# Designing a helical minibinder against an archaeal PhoU domain

How do you cover a patch of greasy side chains without stranding the charges among them? That is the problem at this site on a PhoU domain-containing protein from a Thermoprotei archaeon, where the helices present prolines, valines and phenylalanines alongside arginines and carboxylates. Burying the first group is generally favorable, while burying the second is costly without polar partners.

Target sequence: MVLLSVLGIDFRRWARGLASLLYEFSKACEGVSGNSGVEGVEELIQVLRVDCLRCAEVLRVFLHVDYTDDYRLYVDSIGEGLVRSAVGALDKLSRLRVGGEEFRDALLDLKSFTKQVEVVVELFSKILDPPASPALRSIAALFRFHQELIDELLKGGSPLKSELKV

Starting binder, 87 residues: MDIREFYEEKVREFREFLRENFGDNPDYEDIDEAYEEVFGGDDRAFFRIFKRIARENGKSVVSVRTEYSELLTEFFIELNRELERRR

Modelled complex:
Amino acid sequence: MVLLSVLGIDFRRWARGLASLLYEFSKACEGVSGNSGVEGVEELIQVLRVDCLRCAEVLRVFLHVDYTDDYRLYVDSIGEGLVRSAVGALDKLSRLRVGGEEFRDALLDLKSFTKQVEVVVELFSKILDPPASPALRSIAALFRFHQELIDELLKGGSPLKSELKV
Amino acid sequence: MDIREFYEEKVREFREFLRENFGDNPDYEDIDEAYEEVFGGDDRAFFRIFKRIARENGKSVVSVRTEYSELLTEFFIELNRELERRR
Repeated sequence: MVLLSVLGIDFRRWARGLASLLYEFSKACEGVSGNSGVEGVEELIQVLRVDCLRCAEVLRVFLHVDYTDDYRLYVDSIGEGLVRSAVGALDKLSRLRVGGEEFRDALLDLKSFTKQVEVVVELFSKILDPPASPALRSIAALFRFHQELIDELLKGGSPLKSELKV
Repeated sequence: MDIREFYEEKVREFREFLRENFGDNPDYEDIDEAYEEVFGGDDRAFFRIFKRIARENGKSVVSVRTEYSELLTEFFIELNRELERRR
């Protein structure tokens, strides 16, 4: 948007930061993959891994950006607090047993992360010219799907596995 | 119906909508409108849709979801190339 450019907002730099974050988060998911004995958690980690990687690639391809080593741009794309809590949540979920308060808090941390990613991706889909718009809208829907998965895990408590094994 | 068949039906619907409503040379705004019309409702129902397909085909919901996402992303990347070539 011309008005946003006048206000100094560089959406290409923001998209670069987000793409880099999501790429790194997918690697973090891969690093803990297979560690949890909880099937629903393992499914969530795999969905996050794949979708974050795909979103990073879509942003790179459509917005003509490359990944960055600029830590500040990377974490500020979503908010450093959310990034740190999400990374911590991955580690906790890979080690924790179902039903604990810490387990539930980790799920809520991941949900907050996926919700903010959805918000930012959806914003990009509304302000960037096609052909990026449909691709980004489909990606935002992927992060909404993550939130629904997390909600099912939170609702199920002890019997979560039966709902997610379908 | 497996997930590839579902994907193929959605893409067929999308291209048919474009041709019927915008002709042979849709612009980028037309593409955006077609996406909302064809995929918008499905986006909100994916959890239920993927569960049904997974059950019917003896596959995990994650596997079904992953295949659909890969197919759809590749479709939009190829669609982008088509539109770039027309410029």

Every structure and binding outcome here is a computational prediction, not a measurement.

The binder initially meets the target with helices 2, 3 and 4. Each variant makes replacements in the parent sequence, meaning the best binder so far, and is compared with it.

## V62I, R65A and S69F

On binder helix 4, Val62 rests against target Glu43 and Val47. Binder Arg65 pairs with target Asp51 and lies against Leu142 and Phe145, while binder Ser69 grazes target Arg54 and Leu142.

The variant comes out behind in the prediction and is dropped. It has no reliable pose to inspect, but alanine cannot form the salt bridge, which may contribute.

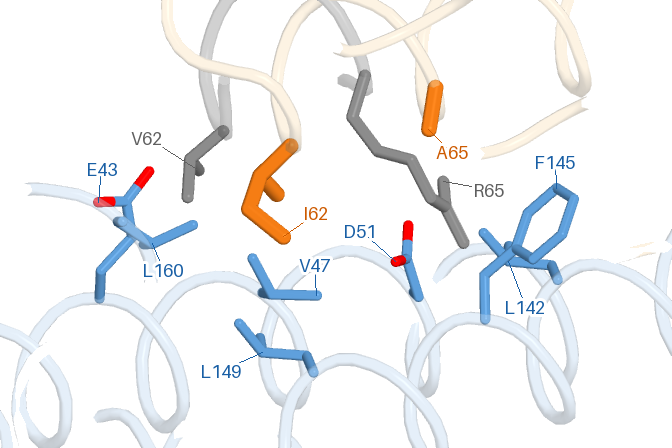
V62I and R65A near target Val47, Asp51 and Phe145, with old side chains gray, new ones orange and target residues blue. Here and below, any dashes link polar atoms that lie close in one sampled model; the text goes by what most predictions agree on, which may be fewer bonds.

## Y28P, T66N and F76L

Tyr28, on binder helix 2, covers target Pro130 and Pro131. On helix 4, Thr66 touches target Val50, and Phe76 meets target Pro134 and Ala135.

Together these replacements are predicted to strengthen binding, so they enter the parent sequence. Pro28, Asn66 and Leu76 retain target Pro130, Val50 and Ala135, respectively. The pose shifts, adding a salt bridge from binder Arg44 to target Glu148 and a hydrogen bond from binder Ser69 to target Arg54. Smaller side chains at 28 and 76 may let the binder settle differently.

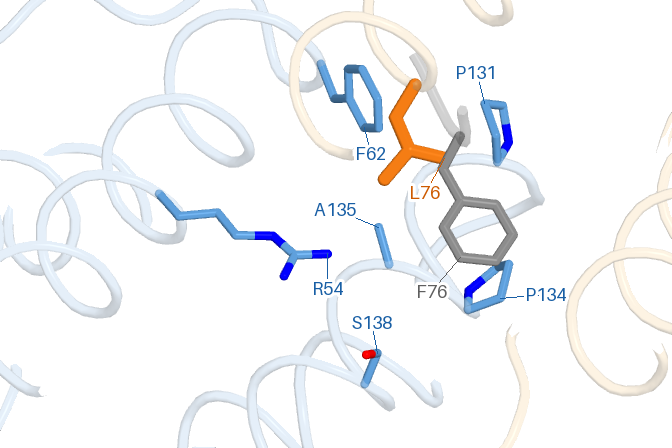
F76L beside target Pro131, Pro134 and Ala135.

## D43A and S69M

Asp43, on binder helix 3, only brushes target Leu142 and Phe145. Binder Ser69 hydrogen-bonds to target Arg54.

This pair comes out ahead in the prediction and is carried forward. Met69 lies against target Arg54 and Leu142, while Ala43 makes no lasting contact. Flexible methionine plausibly suits the arginine's hydrocarbon stem and the leucine, although removing a charge near nonpolar surface could also help.

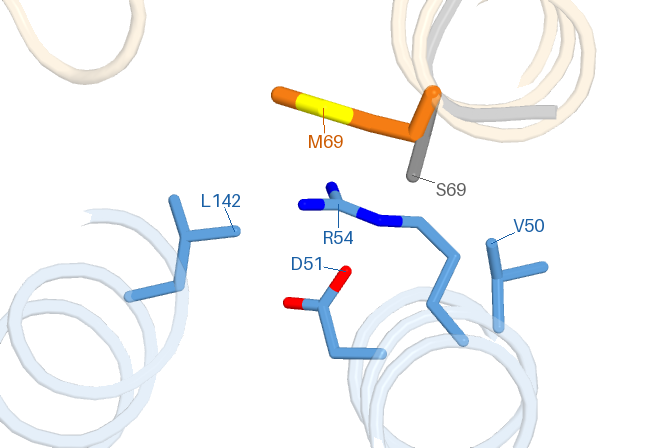
S69M with target Arg54 and Leu142.

## A54V, M69D and E70V

Binder Ala54, on helix 3, has no regular target contact. Binder Met69 touches target Arg54 and Leu142, and its neighbor Glu70 touches target Val50.

Predicted binding weakens sharply, and the parent stays. No dependable pose emerges. Aspartate may be a poor substitute for methionine's nonpolar surface, and both new valines are less suited to helices.

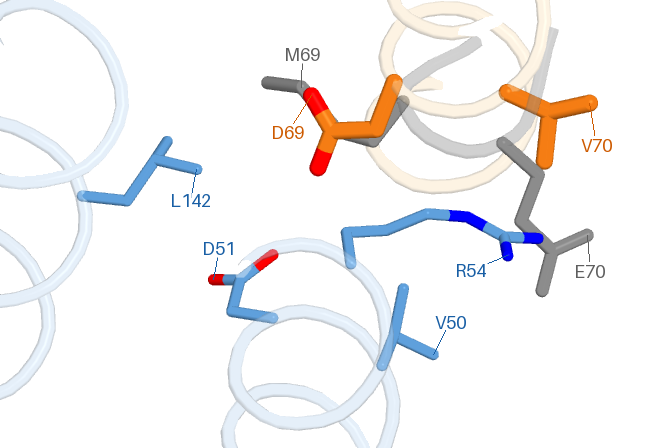
M69D and E70V near target Val50, Arg54 and Leu142.

## D32S, N66M and E70T

Asp32, on binder helix 2, touches target Pro130 and pairs with Arg137. Binder Asn66 hydrogen-bonds to the backbone of target Gln46 and, like binder Glu70, contacts target Val50.

The prediction puts this variant far behind, so it is discarded. Ser32 touches target Pro130 and Pro134 but loses the salt bridge, and Met66 keeps Val50 without the backbone bond. Thr70 gains a hydrogen bond to target Arg54, apparently too little compensation.

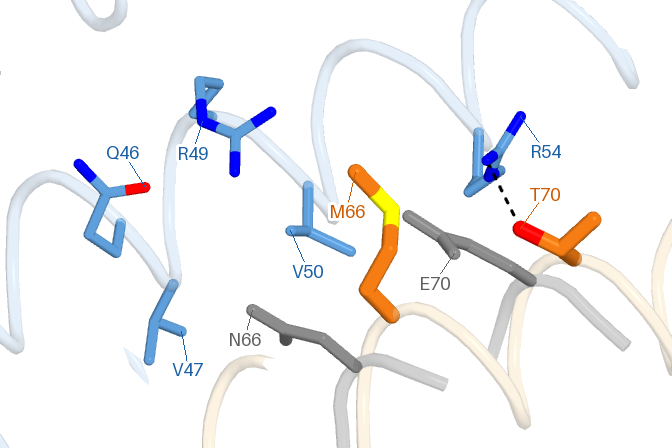
N66M and E70T around target Gln46, Val50 and Arg54.

## Y35M, R44F and L76R

Tyr35, on binder helix 2, sits against target Pro134 and Ala135. Binder Arg44, on helix 3, pairs with target Glu148, and binder Leu76 skims target Phe62, Pro131 and Ala135.

These replacements are predicted to weaken binding and are not kept. In a shifted pose, Met35 loses steady contact, Phe44 rests on target Phe145 and Glu148, and Arg76 hydrogen-bonds to target Ser138. Giving up both the tyrosine packing and the Arg44 salt bridge probably outweighs the gains.

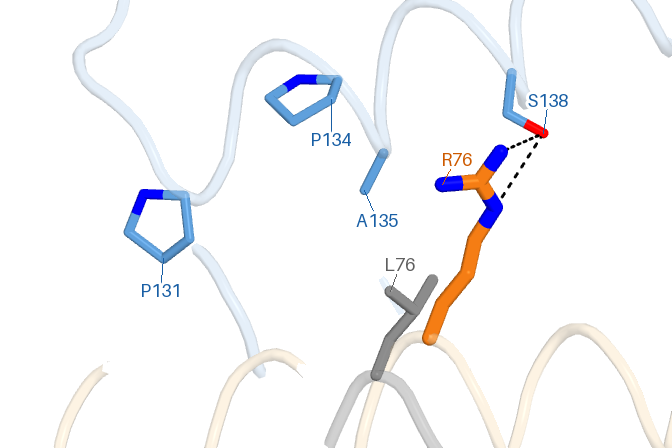
L76R near target Pro134, Ala135 and Ser138.

## E70Y and T73Y

Binder Glu70 contacts target Val50. A turn further along helix 4, Thr73 both leans on and hydrogen-bonds to target Arg54.

The double tyrosine falls far behind in the prediction, leaving the parent unchanged. Both rings touch target Arg54, and Tyr73 also reaches Val58, Ile139 and Leu142. However, the pose moves, and binder Asn66 loses its backbone bond to target Gln46. The rings may be too bulky to fit without disturbing other contacts.

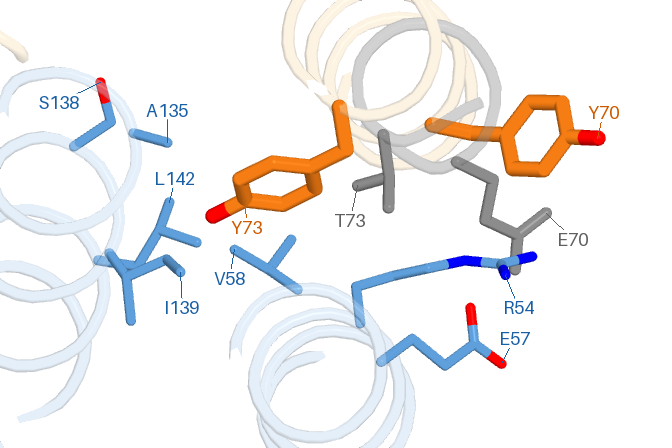
T73Y and E70Y around target Arg54, Val58, Ile139 and Leu142.

## Y35E, E36D and V61P

Binder Tyr35 covers target Pro134 and Ala135, and binder Glu36 pairs with target Arg137. Val61, on binder helix 4, makes no steady target contact.

A large weakening of binding is predicted, and the variant is set aside. Asp36 preserves the salt bridge, but Glu35 touches only target Pro134 and the pose shifts. Carboxylate is probably a poor cover for this nonpolar spot, and Pro61, though it has no target contact, could distort its helix.

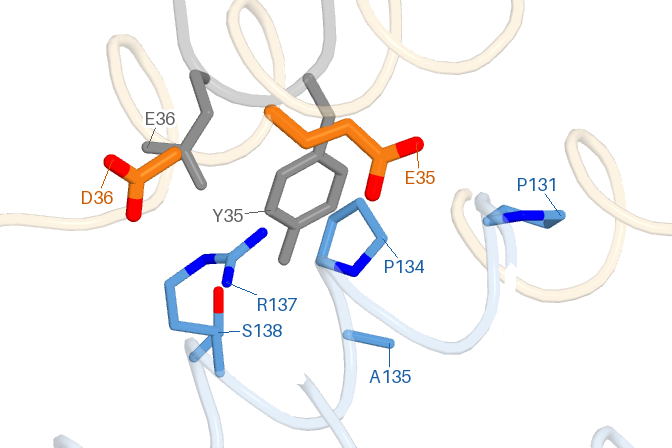
Y35E and E36D beside target Pro134, Ala135 and Arg137.

## Y35L and N80I

Binder Tyr35 contacts target Pro134 and Ala135, while Asn80, late in helix 4, meets target Phe62.

This variant lands far behind the parent in the prediction and is dropped, with no trustworthy pose. Like methionine and glutamate, leucine lacks the flat ring that may suit position 35, but N80I could equally be responsible.

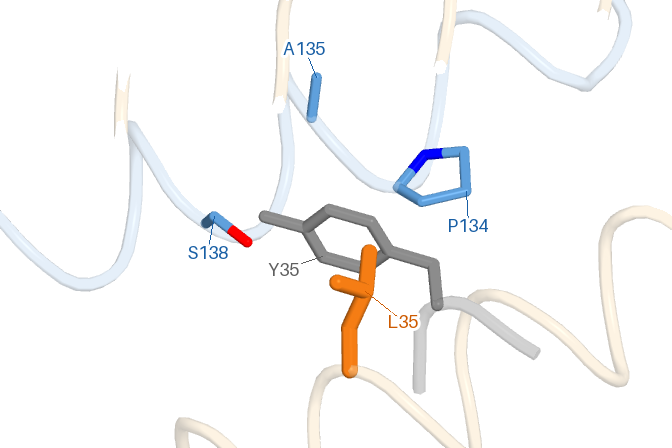
Y35L with target Pro134, Ala135 and Ser138.

## D32E, D42G and V62I

Binder Asp32 touches target Pro130 and pairs with Arg137. Binder Asp42 is a loop residue without steady target contact, and binder Val62 meets target Glu43, Val47 and Leu160.

The combination is predicted to weaken binding greatly, so the parent stands. Glu32 keeps the salt bridge, Gly42 stays clear of the target, and Ile62 loses target Val47. Binder Ile31 and Tyr35 lose target Pro130 and Ala135, respectively, suggesting that the longer side chains upset a close fit.

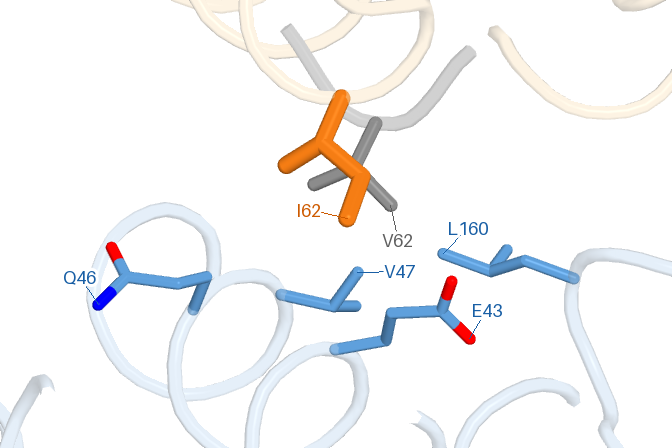
V62I among target Glu43, Val47 and Leu160.

## D32N and K59R

The partners of binder Asp32 are again target Pro130 and Arg137. Lys59, in a binder loop, has no consistent partner on the target.

The variant comes out far behind in the prediction and is not retained. Arg59 makes no steady contact either, while Asn32 touches target Pro130 and Pro134 without the salt bridge. Charge may matter here, but the glutamate variant kept it and also trailed. All three variants at position 32 loosen the packing of binder Ile31 and Tyr35.

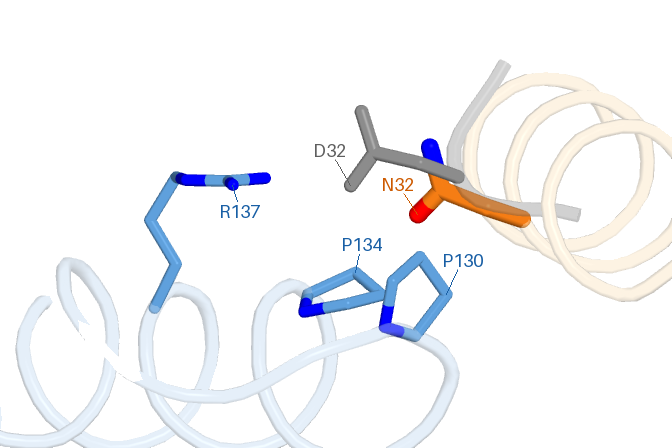
D32N near target Pro130, Pro134 and Arg137.

## F47Y, R65K and T73I

Phe47, on binder helix 3, scarcely reaches target Leu160. Binder Arg65 touches target Val47 and pairs with Asp51, and binder Thr73 rests on and hydrogen-bonds to target Arg54.

This set is predicted to strengthen binding greatly and becomes the parent sequence. Tyr47 hydrogen-bonds to target Glu43, with its ring against Val47, Phe145 and Leu160. Lys65 keeps the Asp51 salt bridge and touches target Val50, while Ile73 spans target Arg54, Glu57 and Val58. Binder Arg44 also gains a salt bridge to target Glu152.

The hydroxyl may anchor the ring at 47, and isoleucine may fill space at 73 without tyrosine's bulk. Their separate contributions are unknown.

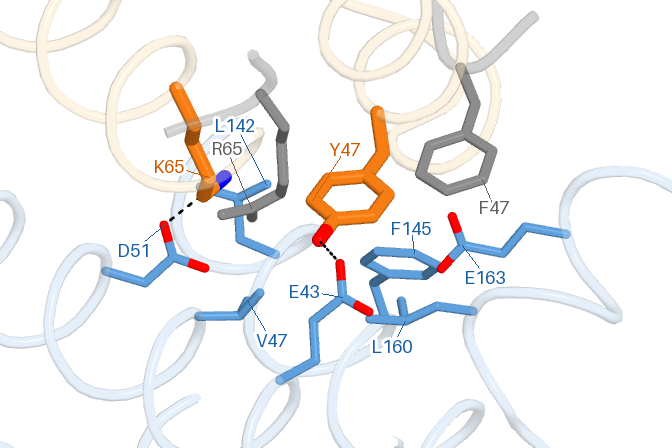
F47Y and R65K with target Glu43, Val47, Asp51, Phe145 and Leu160.

## F46Y, V62I and E70D

Phe46, on binder helix 3, has no steady target contact. Binder Val62 now touches target Gln46, and binder Glu70 lies along target Arg54.

The prediction leaves this variant far behind, and it is dropped. Tyr46 stays off the target, Ile62 moves to target Val47, and Asp70 pairs with target Arg54. Binder Arg44 loses target Glu152 and binder Tyr35 loses Ala135, but this exchange does not clearly explain so large a decline.

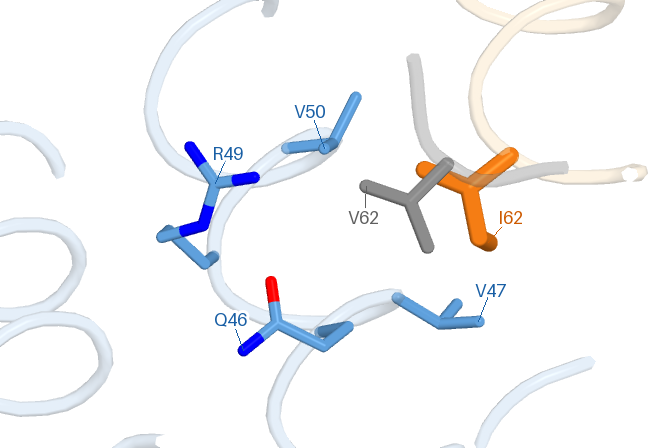
V62I beside target Gln46, Val47 and Val50.

## I3T, I49T and N80L

Binder Ile3 and Ile49, on helices 1 and 3, make no lasting target contacts. Binder Asn80 meets target Phe62 and Pro131.

Predicted binding is much weaker, so nothing is carried forward. The pose is too uncertain to interpret, though the polar threonines might destabilize the binder's own fold.

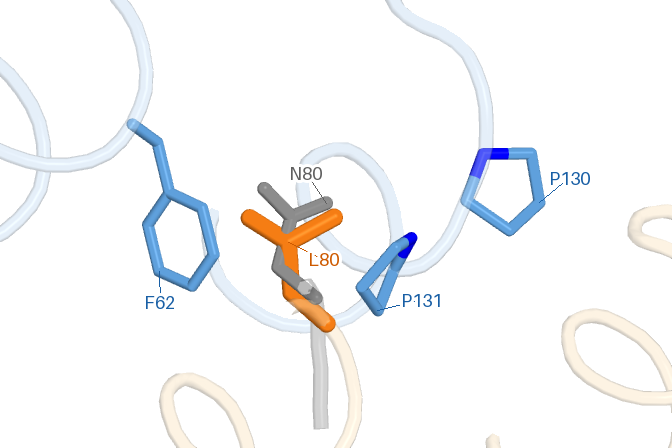
N80L near target Phe62, Pro130 and Pro131.

## F46Y, V62I and N80L

In the parent, binder Phe46 lacks a target partner, Val62 touches target Gln46, and Asn80 touches target Phe62 and Pro131.

This combination also finishes far behind in the prediction and is discarded. No convincing pose forms. Each replacement has appeared in another trailing variant, so the cause remains unresolved.

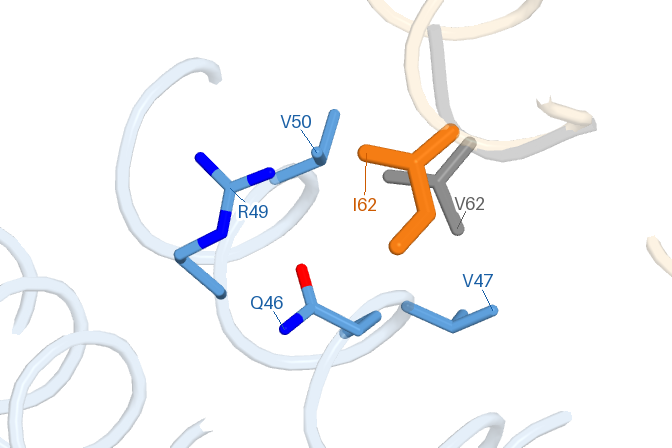
V62I, with the variant laid onto the parent's pose, near target Gln46, Val47 and Val50.

## F46Y, E70D and R85A

Binder Glu70 lies against target Arg54. Neither Phe46 nor Arg85, near the binder's C-terminus, contacts the target steadily.

The replacements are predicted to weaken binding substantially, and the parent is retained. Tyr46 and Ala85 remain off the target, and Asp70 again pairs with target Arg54. The pose shifts, costing binder Asp32, Tyr35 and Arg44 some packing. A new salt bridge apparently need not improve the overall fit.

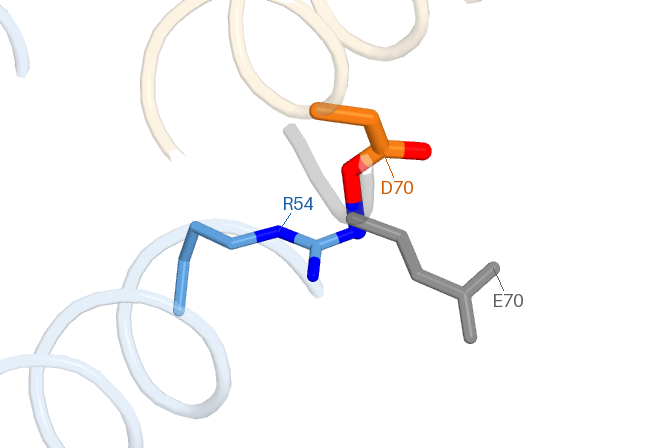
E70D with target Arg54.

## What the predictions favor at this site

The best design combines Y28P, D43A, F47Y, R65K, T66N, S69M, T73I and F76L. It comes out far ahead of the start in the prediction, with a confidently modelled interface.

Final binder: MDIREFYEEKVREFREFLRENFGDNPDPEDIDEAYEEVFGGDARAFYRIFKRIARENGKSVVSVKNEYMELLIEFLIELNRELERRR

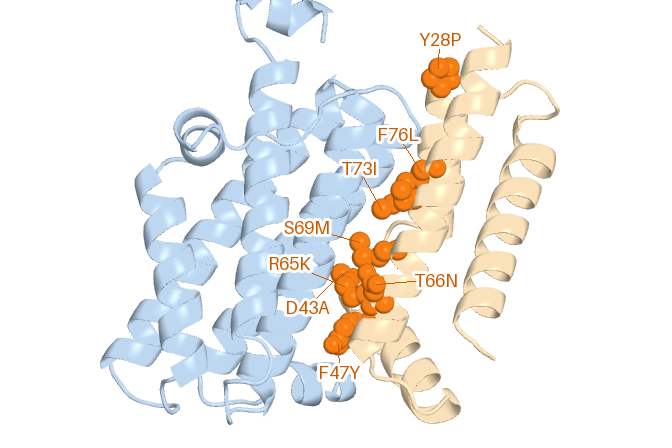
The final complex, with the target pale blue, the binder pale orange and side chains that differ from the start as orange spheres.

Because replacements came in groups, these preferences are inferences. Along binder helix 4, the predictions favor moderately sized nonpolar side chains: Met69 and Ile73 over target Arg54 and its surroundings, and Leu76 against target Phe62, Pro131 and Ala135. They favor tyrosine at binder 35, over target Pro134 and Ala135, and at 47, where the ring covers nonpolar surface and the hydroxyl reaches target Glu43. Compact Pro28 meets target Pro130, and Ala43 meets target Phe145.

The favored design also matches charges. Binder Asp32 and Glu36 face target Arg137, binder Arg44 faces target Glu148 and Glu152, and binder Lys65 faces target Asp51. Binder Asn66 adds a hydrogen bond to target Arg54.

The predictions argue against removing those charges, adding large rings at 69, 70 or 73, or putting aspartate at 69. Every variant replacing binder Asp32, Tyr35, Val62, Glu70 or Asn80 falls behind, even with conservative substitutions, so those residues are best kept.